Side-chain replacements in a minibinder against a chalcone isomerase domain

The target was a chalcone isomerase domain-containing protein from Pseudomonadota.

Target sequence: MKKIAACALLACVTATFLSKPVQGSETTPLPGTVLAGQGTMRFFGLEVYQARLWVSPGFAPERYGDQPLALALTYQRNFTAQAIAKRSIEEMRRVAPFSNEQAERWQAALQAALPDVKPGDTLTGIYRPGGGAVFRMGDKVVGEVADPEFARLFFGIWLSPNTSEPALRQALLASRNTSGSP

Starting minibinder sequence: MSKRERVKKFKNELIKFFGPEEFVKALKKQKKKNGDDESLEDITPDNLDNTYDLIESLYDDYIASQQ

Co-folded model of the target and the binder:
């Protein structure tokens, strides 16, 4: 049985944090960004990871490549770096066309930049326009693909309108995706 | 396509995406969900011949989630 400490909503400053566990707000992995949303990736109903998106001020989903952002993926299953890289290149084809030669280079670079993952691992991708994609496992940088074209397409896997996972995209953009307003 | 063919395609896609060991973990979890936690170690990547009903159960849950 999980132990759940609960603290009253208004008692966060007292020694009596009794009603809810105080978990701090999720700390942004990229200074200057705020949480835009989160969701669960599933494949044929099975959970793959939970995802959280952190975005900069001025972020607009249709121009996602114009501002820094971070995407944190907490995996629920084992995957090799090779499998992640291969699937990522396949999904990037939905975002924009690129040559088979680019695909081969990018797959090799991504595979070399990524770790294998296991349940509970958080792999965070950090995007800066004009730069590349930097990858962290927890707080530790584990790799980079220093190619701006790659990075834009890679984060397009989740953020492009052509994503294979439109419900996940909506969940990641929940604080920005108020189409129709009020 | 028959239900049996759809379940077979579903199995093959899960194995391709997750690999056989993660697929077996999903089957064991489904078996427990169905109220049967005996003989879980009989389900292995090398021995899936007698798991059609379990895979069909997992498939049915997936289809239900799409509605």
């Amino acid at each position: 049985m999980k132990k759940i400490a609960a603290c009253a909503l208004l008692a966060c400053v007292t020694a009596t944090f009794l009603s809810k566990p105080v978990q701090g707000s999720e700390t942004t992995p990229l200074p200057g960004t705020v949480l835009a949303g989160q969701g669960t990736m599933r494949f044929f109903g099975l959970e793959v990871y939970q995802a959280r998106l952190w975005v900069s001020p001025g972020f607009a989903p249709e121009r996602y490549g114009d501002q820094p952002l971070a995407l944190a993926l907490t995996y629920q299953r084992n995957f090799t770096a090779q499998a992640i890289a291969k699937r990522s290149i396949e999904e990037m084809r939905r975002v924009a066309p690129f040559s088979n030669e680019q695909a081969e280079r990018w797959q090799a670079a991504l595979q070399a930049a990524l770790p294998d993952v296991k349940p509970g691992d958080t792999l965070t991708g950090i995007y800066r326009p004009g730069g590349g994609a930097v990858f962290r496992m927890g707080d530790k940088v584990v790799g980079e693909v220093a190619d701006p074209e790659f990075a834009r397409l890679f984060f397009g896997i989740w953020l492009s309108p052509n994503t294979s996972e439109p419900a996940l995209r909506q969940a990641l953009l929940a604080s920005r995706n108020t189409s129709g307003s009020p | 396509m028959s239900k049996r063919e759809r379940v077979k395609k579903f199995k093959n896609e899960l194995i391709k995406f997750f690999g056989p060991e993660e697929f077996v973990k999903a089957l064991k979890k489904q078996k427990k969900k169905n109220g049967d936690d005996e003989s879980l170690e009989d389900i292995t990547p090398d021995n899936l011949d007698n798991t059609y009903d379990l895979i069909e159960s997992l498939y049915d849950d997936y289809i239900a989630s799409q509605q």

Every structure and binding outcome here was predicted by computation, and nothing was measured.

Round 1 tried E13L/F17I/Y62L. The binder's Glu13 in helix 1 and Tyr62 in helix 3 lay against target Phe44, while its Phe17 in helix 1 touched target Phe43, Val48, Phe79 and Arg87. These replacements were expected to hurt binding badly. No reliable complex was predicted, perhaps because aliphatic side chains fitted this aromatic surface less well than rings, though no single replacement could be blamed.

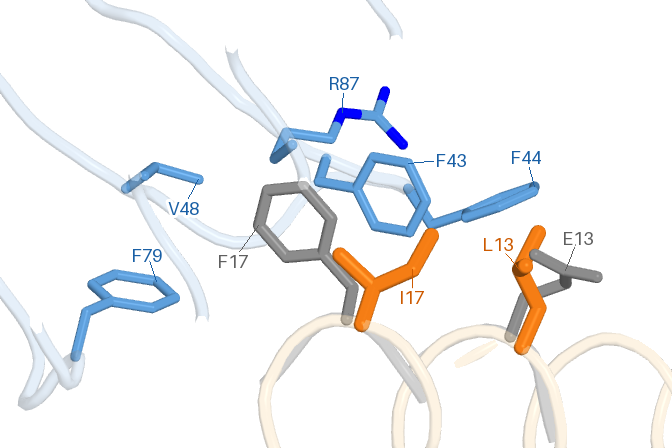
F17I and E13L are overlaid on the earlier pose by target Phe43, Phe44, Val48, Phe79 and Arg87, with old side chains gray, new ones orange and target residues blue. Dashes in these pictures mark polar contacts in a single prediction; some don't hold up in repeat predictions, and the text doesn't count them.

Round 2 applied L14Y/E22Y/Y62F to the starting sequence, still the working design. Binder Leu14 in helix 1 touched target Phe43, Phe44 and Leu46, sharing Phe44 with binder Tyr62. In helix 2, Glu22 formed a salt bridge with target Arg77 and hydrogen bonds to the side chain and backbone of target Asn78. Predicted binding fell sharply, and the binder's position became uncertain. Crowding at position 14 or the lost charge at 22 could have been responsible.

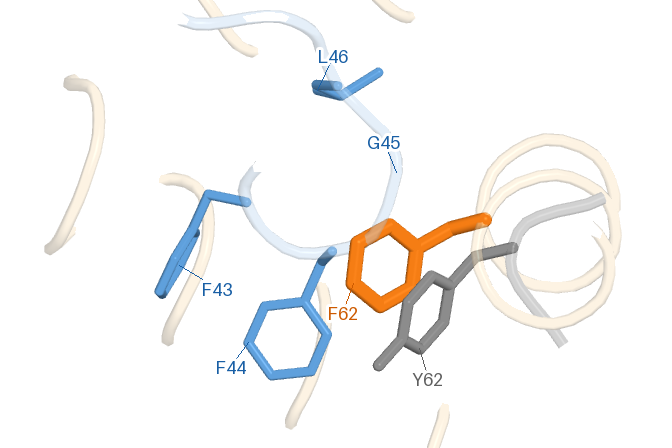
Y62F is superimposed on the earlier pose near target Phe43, Phe44, Gly45 and Leu46.

In round 3, F17S/F18Y/E22R changed binder Phe17 and Glu22 along with Phe18, a helix 1 residue that contacted target Phe43, Leu46, Val48, Arg77 and Phe79. The combination was expected to hurt greatly and gave no trustworthy arrangement. Serine probably gave up nonpolar contact, and the new arginine may have repelled target Arg77.

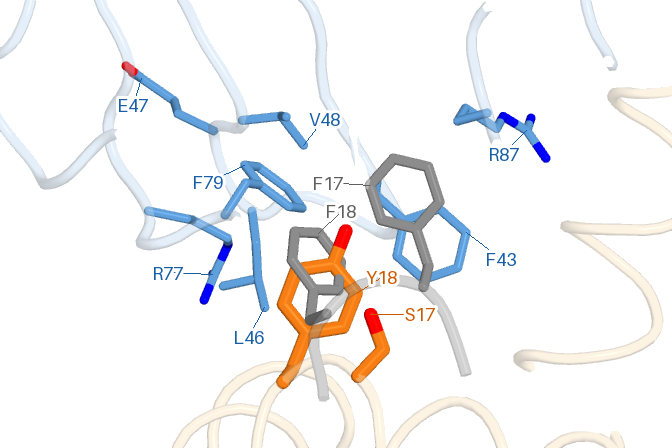
F18Y and F17S appear with target Phe43, Leu46, Glu47, Val48, Arg77, Phe79 and Arg87.

Round 4 made D42E in a binder loop, where Asp42 had no lasting contact with the target. Predicted binding was essentially unchanged, and the replacement was not kept. Glutamate found no steady partner either, as would be expected of a conservative change away from the interface.

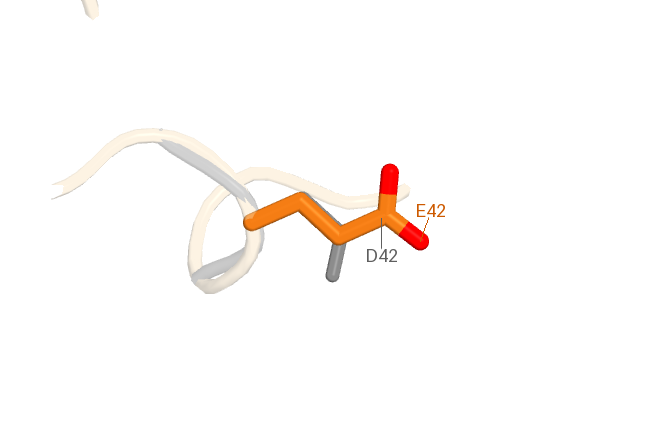
D42E is shown with the old binder laid onto the new pose and no target residue close enough to draw.

Round 5 tested L14M, replacing the leucine that rested on target Phe43, Phe44 and Leu46. This was expected to hurt. Methionine kept Phe44 and Leu46 but lost Phe43, and the salt bridge from binder Glu22 to target Arg77 also disappeared. In this setting, the flexible, unbranched side chain may have seated the helix less well.

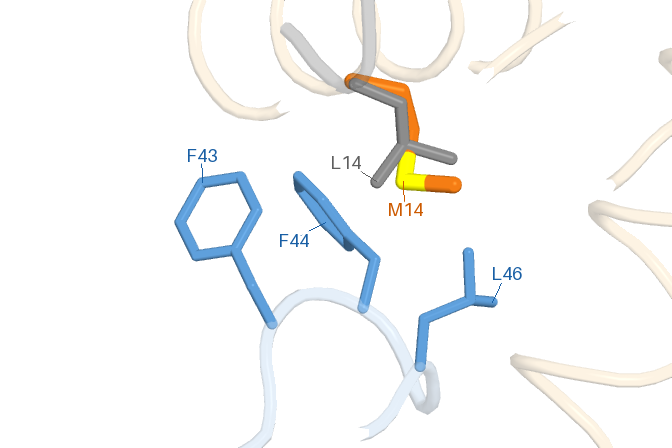
L14M is shown beside target Phe43, Phe44 and Leu46.

Round 6 combined F10L/F18N/E22Q. In the binder, Phe10 of helix 1 touched target Phe44, Phe18 covered the patch around target Val48, and Glu22 paired with target Arg77. A large loss of binding was predicted, with no dependable placement. One plausible cause was asparagine, whose amide is costly to bury against nonpolar residues.

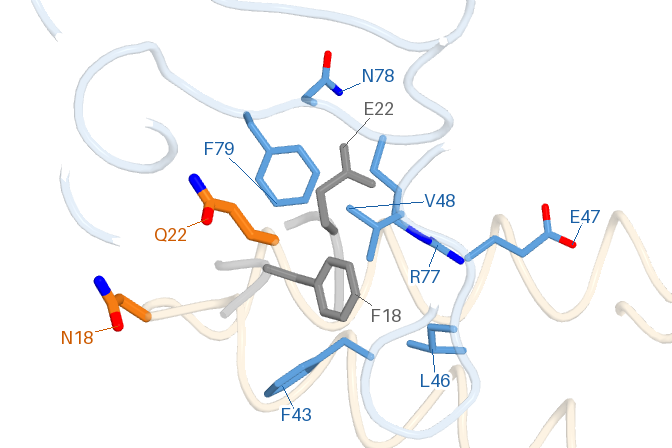
F18N and E22Q are laid onto the earlier pose among target Phe43, Leu46, Glu47, Val48, Arg77, Asn78 and Phe79.

Round 7 introduced F10W/F17E/K25Q, altering the binder rings on target Phe44 and Phe43, plus Lys25 in helix 2, which only grazed target Asn78. The set was expected to hurt severely, and its contacts could not be assigned. Although target Arg87 lay near position 17, glutamate may have been a poor match for the nonpolar residues also lining that site.

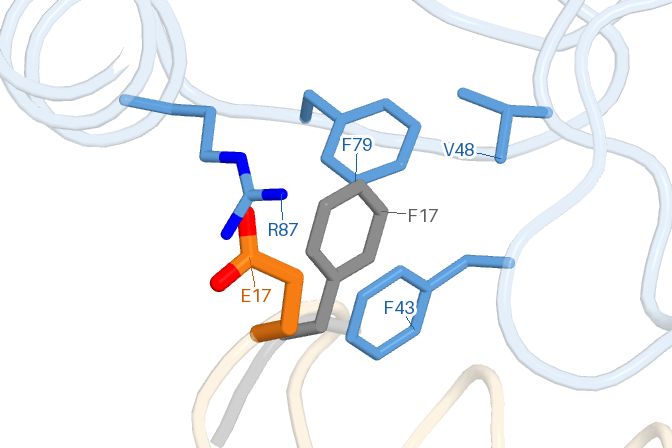
F17E is overlaid on the earlier pose with target Phe43, Val48, Phe79 and Arg87.

Round 8 used F10W/F17Y/E22Y, at binder positions that touched target Phe44, the patch around Phe79, and Arg77 with Asn78, respectively. Modelled binding was far poorer, and no convincing complex emerged. Aromatic character alone was apparently insufficient, with extra bulk and the missing carboxylate both possible causes.

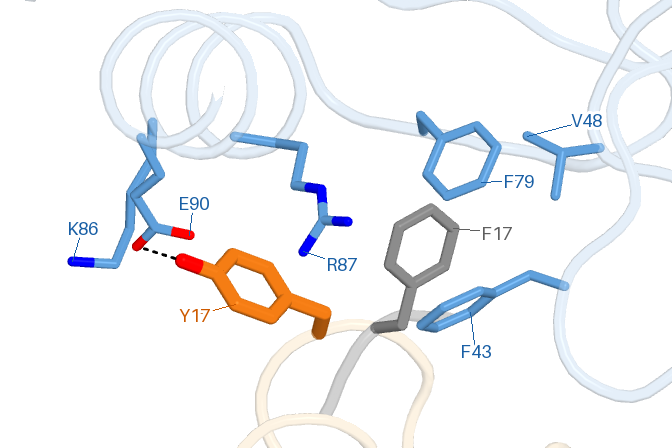
F17Y appears with target Phe43, Val48, Phe79, Lys86, Arg87 and Glu90.

Round 9 isolated E22Q, changing the glutamate that engaged target Arg77 and Asn78. It was expected to hurt a great deal, and the binder could no longer be placed reliably. Glutamine has nearly the same shape and can still form hydrogen bonds, but it is neutral. The result therefore suggested that negative charge mattered near this part of the target.

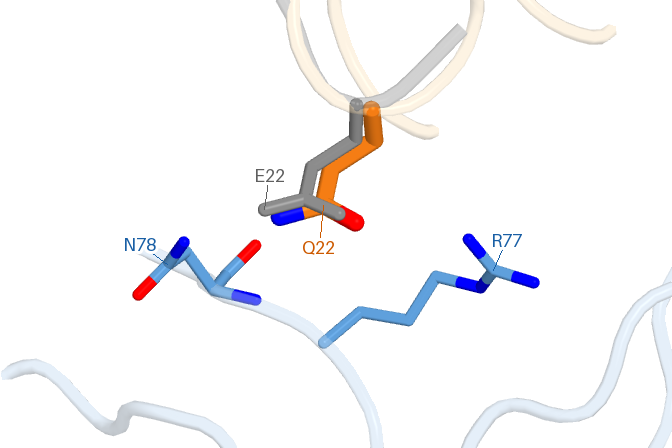
E22Q is superimposed on the earlier pose next to target Arg77 and Asn78.

Round 10 brought together F10L/F18I/K25L. The old side chains had met target Phe44, the patch around Val48 and, marginally, Asn78. The replacements were expected to hurt. The binder shifted, its Leu10 still touching target Phe44, its Ile18 reaching only target Phe79, and its Leu25 making no stable contact. Isoleucine probably could not span the surface that the ring had covered.

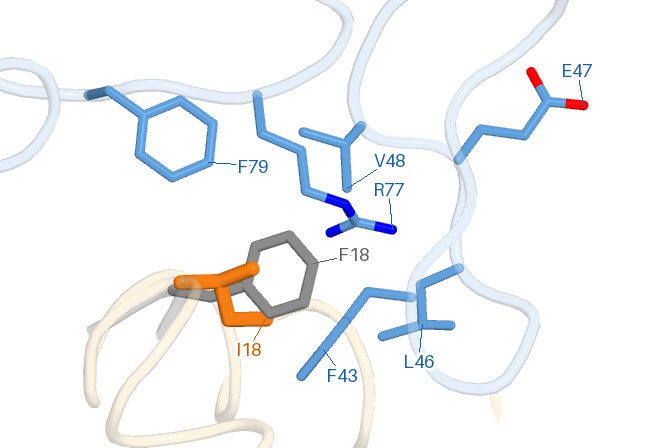
F18I is drawn with target Phe43, Leu46, Glu47, Val48, Arg77 and Phe79.

Round 11 examined F10L alone, removing a ring that leaned on target Phe44. Predicted binding dropped steeply, leaving no credible complex. The same replacement had done less harm as part of round 10, a difference the contacts did not explain, so no simple rule about size followed.

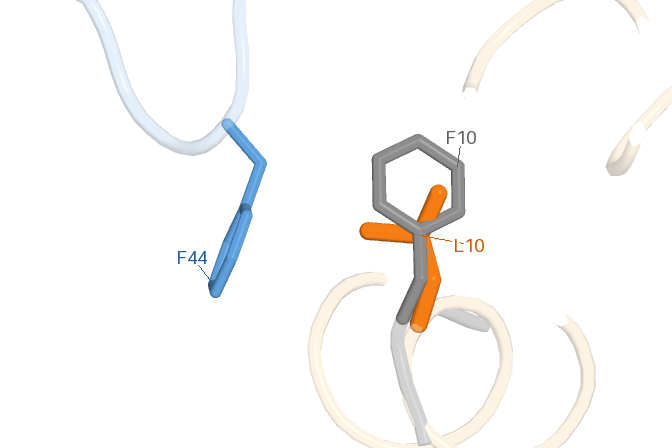
F10L is laid onto the earlier pose beside target Phe44.

Round 12 made A26I in helix 2 of the still unchanged working design, where alanine touched target Leu46. This was expected to help greatly, and the variant became the working design. Ile26 contacted both Leu46 and Arg77 of the target, likely filling space that a methyl group had left open. Binder Glu22 lost its contact and salt bridge with Arg77, so that particular pairing appeared dispensable here, although the charge itself remained.

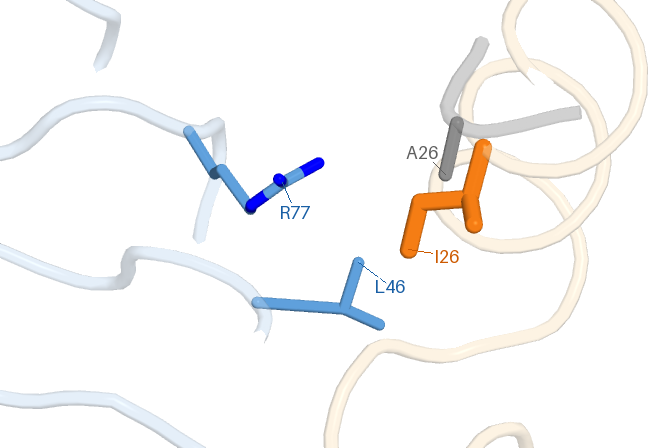
A26I is shown with target Leu46 and Arg77.

Round 13 added F18V to this design, at the ring lying across target Phe43, Leu46, Val48, Arg77 and Phe79. The replacement was expected to hurt badly and produced no reliable binding geometry. Like isoleucine, valine is nonpolar but branches close to the backbone, suggesting that this site needed the reach and flat face of phenylalanine.

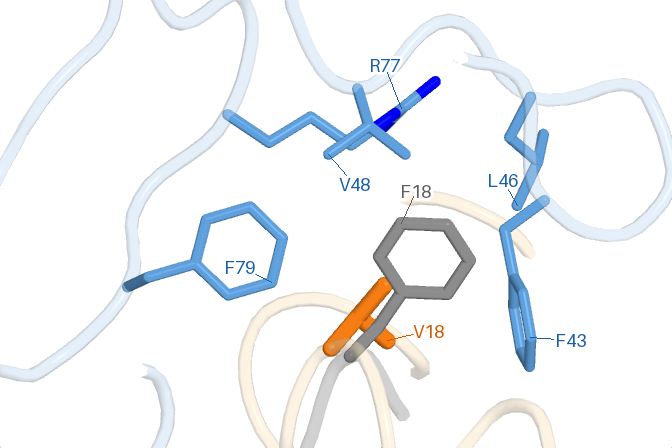
F18V appears among target Phe43, Leu46, Val48, Arg77 and Phe79.

Round 14 tried E13Y/L14G/F17K along helix 1, whose old residues together covered target Phe43, Phe44 and their neighbours. Binding was predicted to suffer heavily, with no clear position for the binder. Glycine removes a side chain and tends to destabilize helices, while lysine brings charge to a largely nonpolar site. Either could have contributed, as could the tyrosine.

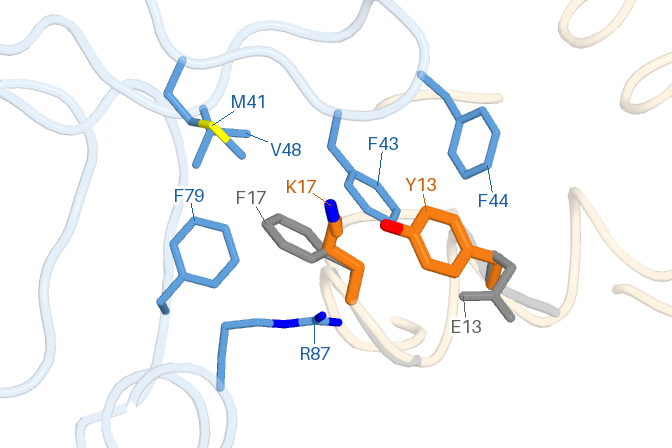
F17K and E13Y are overlaid on the earlier pose with target Met41, Phe43, Phe44, Val48, Phe79 and Arg87.

Round 15 combined F10A/K29E/D46E. Binder Phe10 touched target Phe44, whereas binder Lys29 in helix 2 and Asp46 in a loop had no steady target partners. The set was expected to help, and all three replacements joined A26I in the working design. Ala10 still touched target Phe44, Glu29 formed a salt bridge with target Arg77, and Glu46 stayed unengaged. Elsewhere in the binder, Glu22 regained its contact and salt bridge with Arg77, Glu13 reached target Phe43, and Leu14 lost target Leu46. Better charge pairing was a plausible explanation, but no replacement was tested separately.

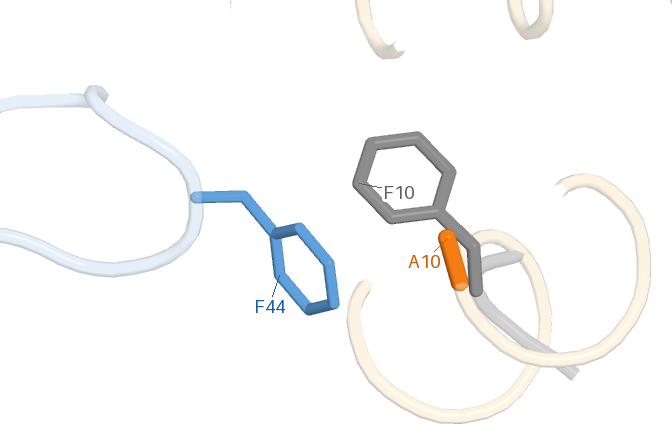
F10A is shown next to target Phe44.

Round 16 returned to L14M, with the leucine now touching target Phe43 and Phe44. It was expected neither to help nor to hurt, and the working design kept leucine. Methionine held both contacts, although binder Phe18 lost touch with target Arg77. Retaining Phe43 and the salt bridges may explain why it was tolerated better than in round 5.

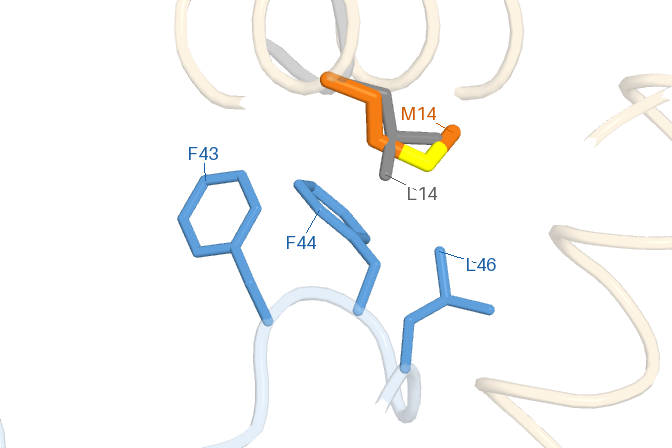
L14M is drawn with target Phe43, Phe44 and Leu46.

The best design overall carried F10A/A26I/K29E/D46E. Its interface was modelled with confidence, and its predicted binding was far better than that of the start.

Final sequence: MSKRERVKKAKNELIKFFGPEEFVKILKEQKKKNGDDESLEDITPENLDNTYDLIESLYDDYIASQQ

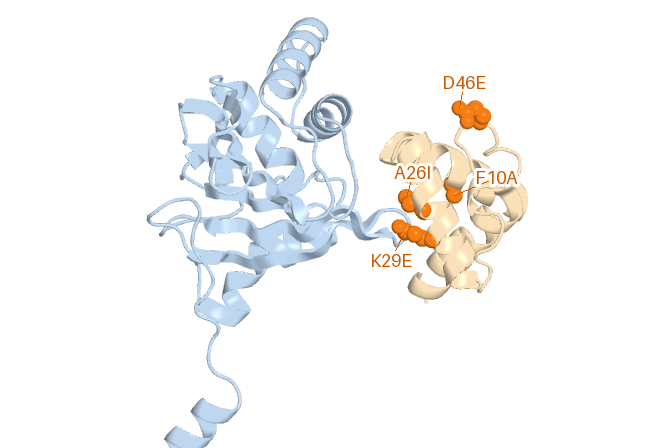
The whole final complex is shown with the target pale blue, the binder pale orange and side chains that differ from the start as orange spheres.

The predictions favored a binder that covered the target's nonpolar patch of Phe43, Leu46, Val48 and Phe79. Phenylalanines at binder positions 17 and 18 carried much of that contact, with direct evidence for 18, while 17 was changed only in combinations. Leucine suited position 14, where methionine was tolerated in just one background, and isoleucine in place of alanine at 26 gave the largest predicted gain. Binder positions 10, 13 and 62 surrounded target Phe44, ending as alanine, glutamate and tyrosine, though position 10 showed no consistent size preference.

Beside target Arg77 and Asn78, the predictions favored negative charge, from glutamate at binder position 22 and possibly at 29. They disfavored neutralizing position 22, shrinking the ring at 18 to a branched aliphatic side chain, introducing leucine alone at 10, and every tested combination that replaced binder Phe17.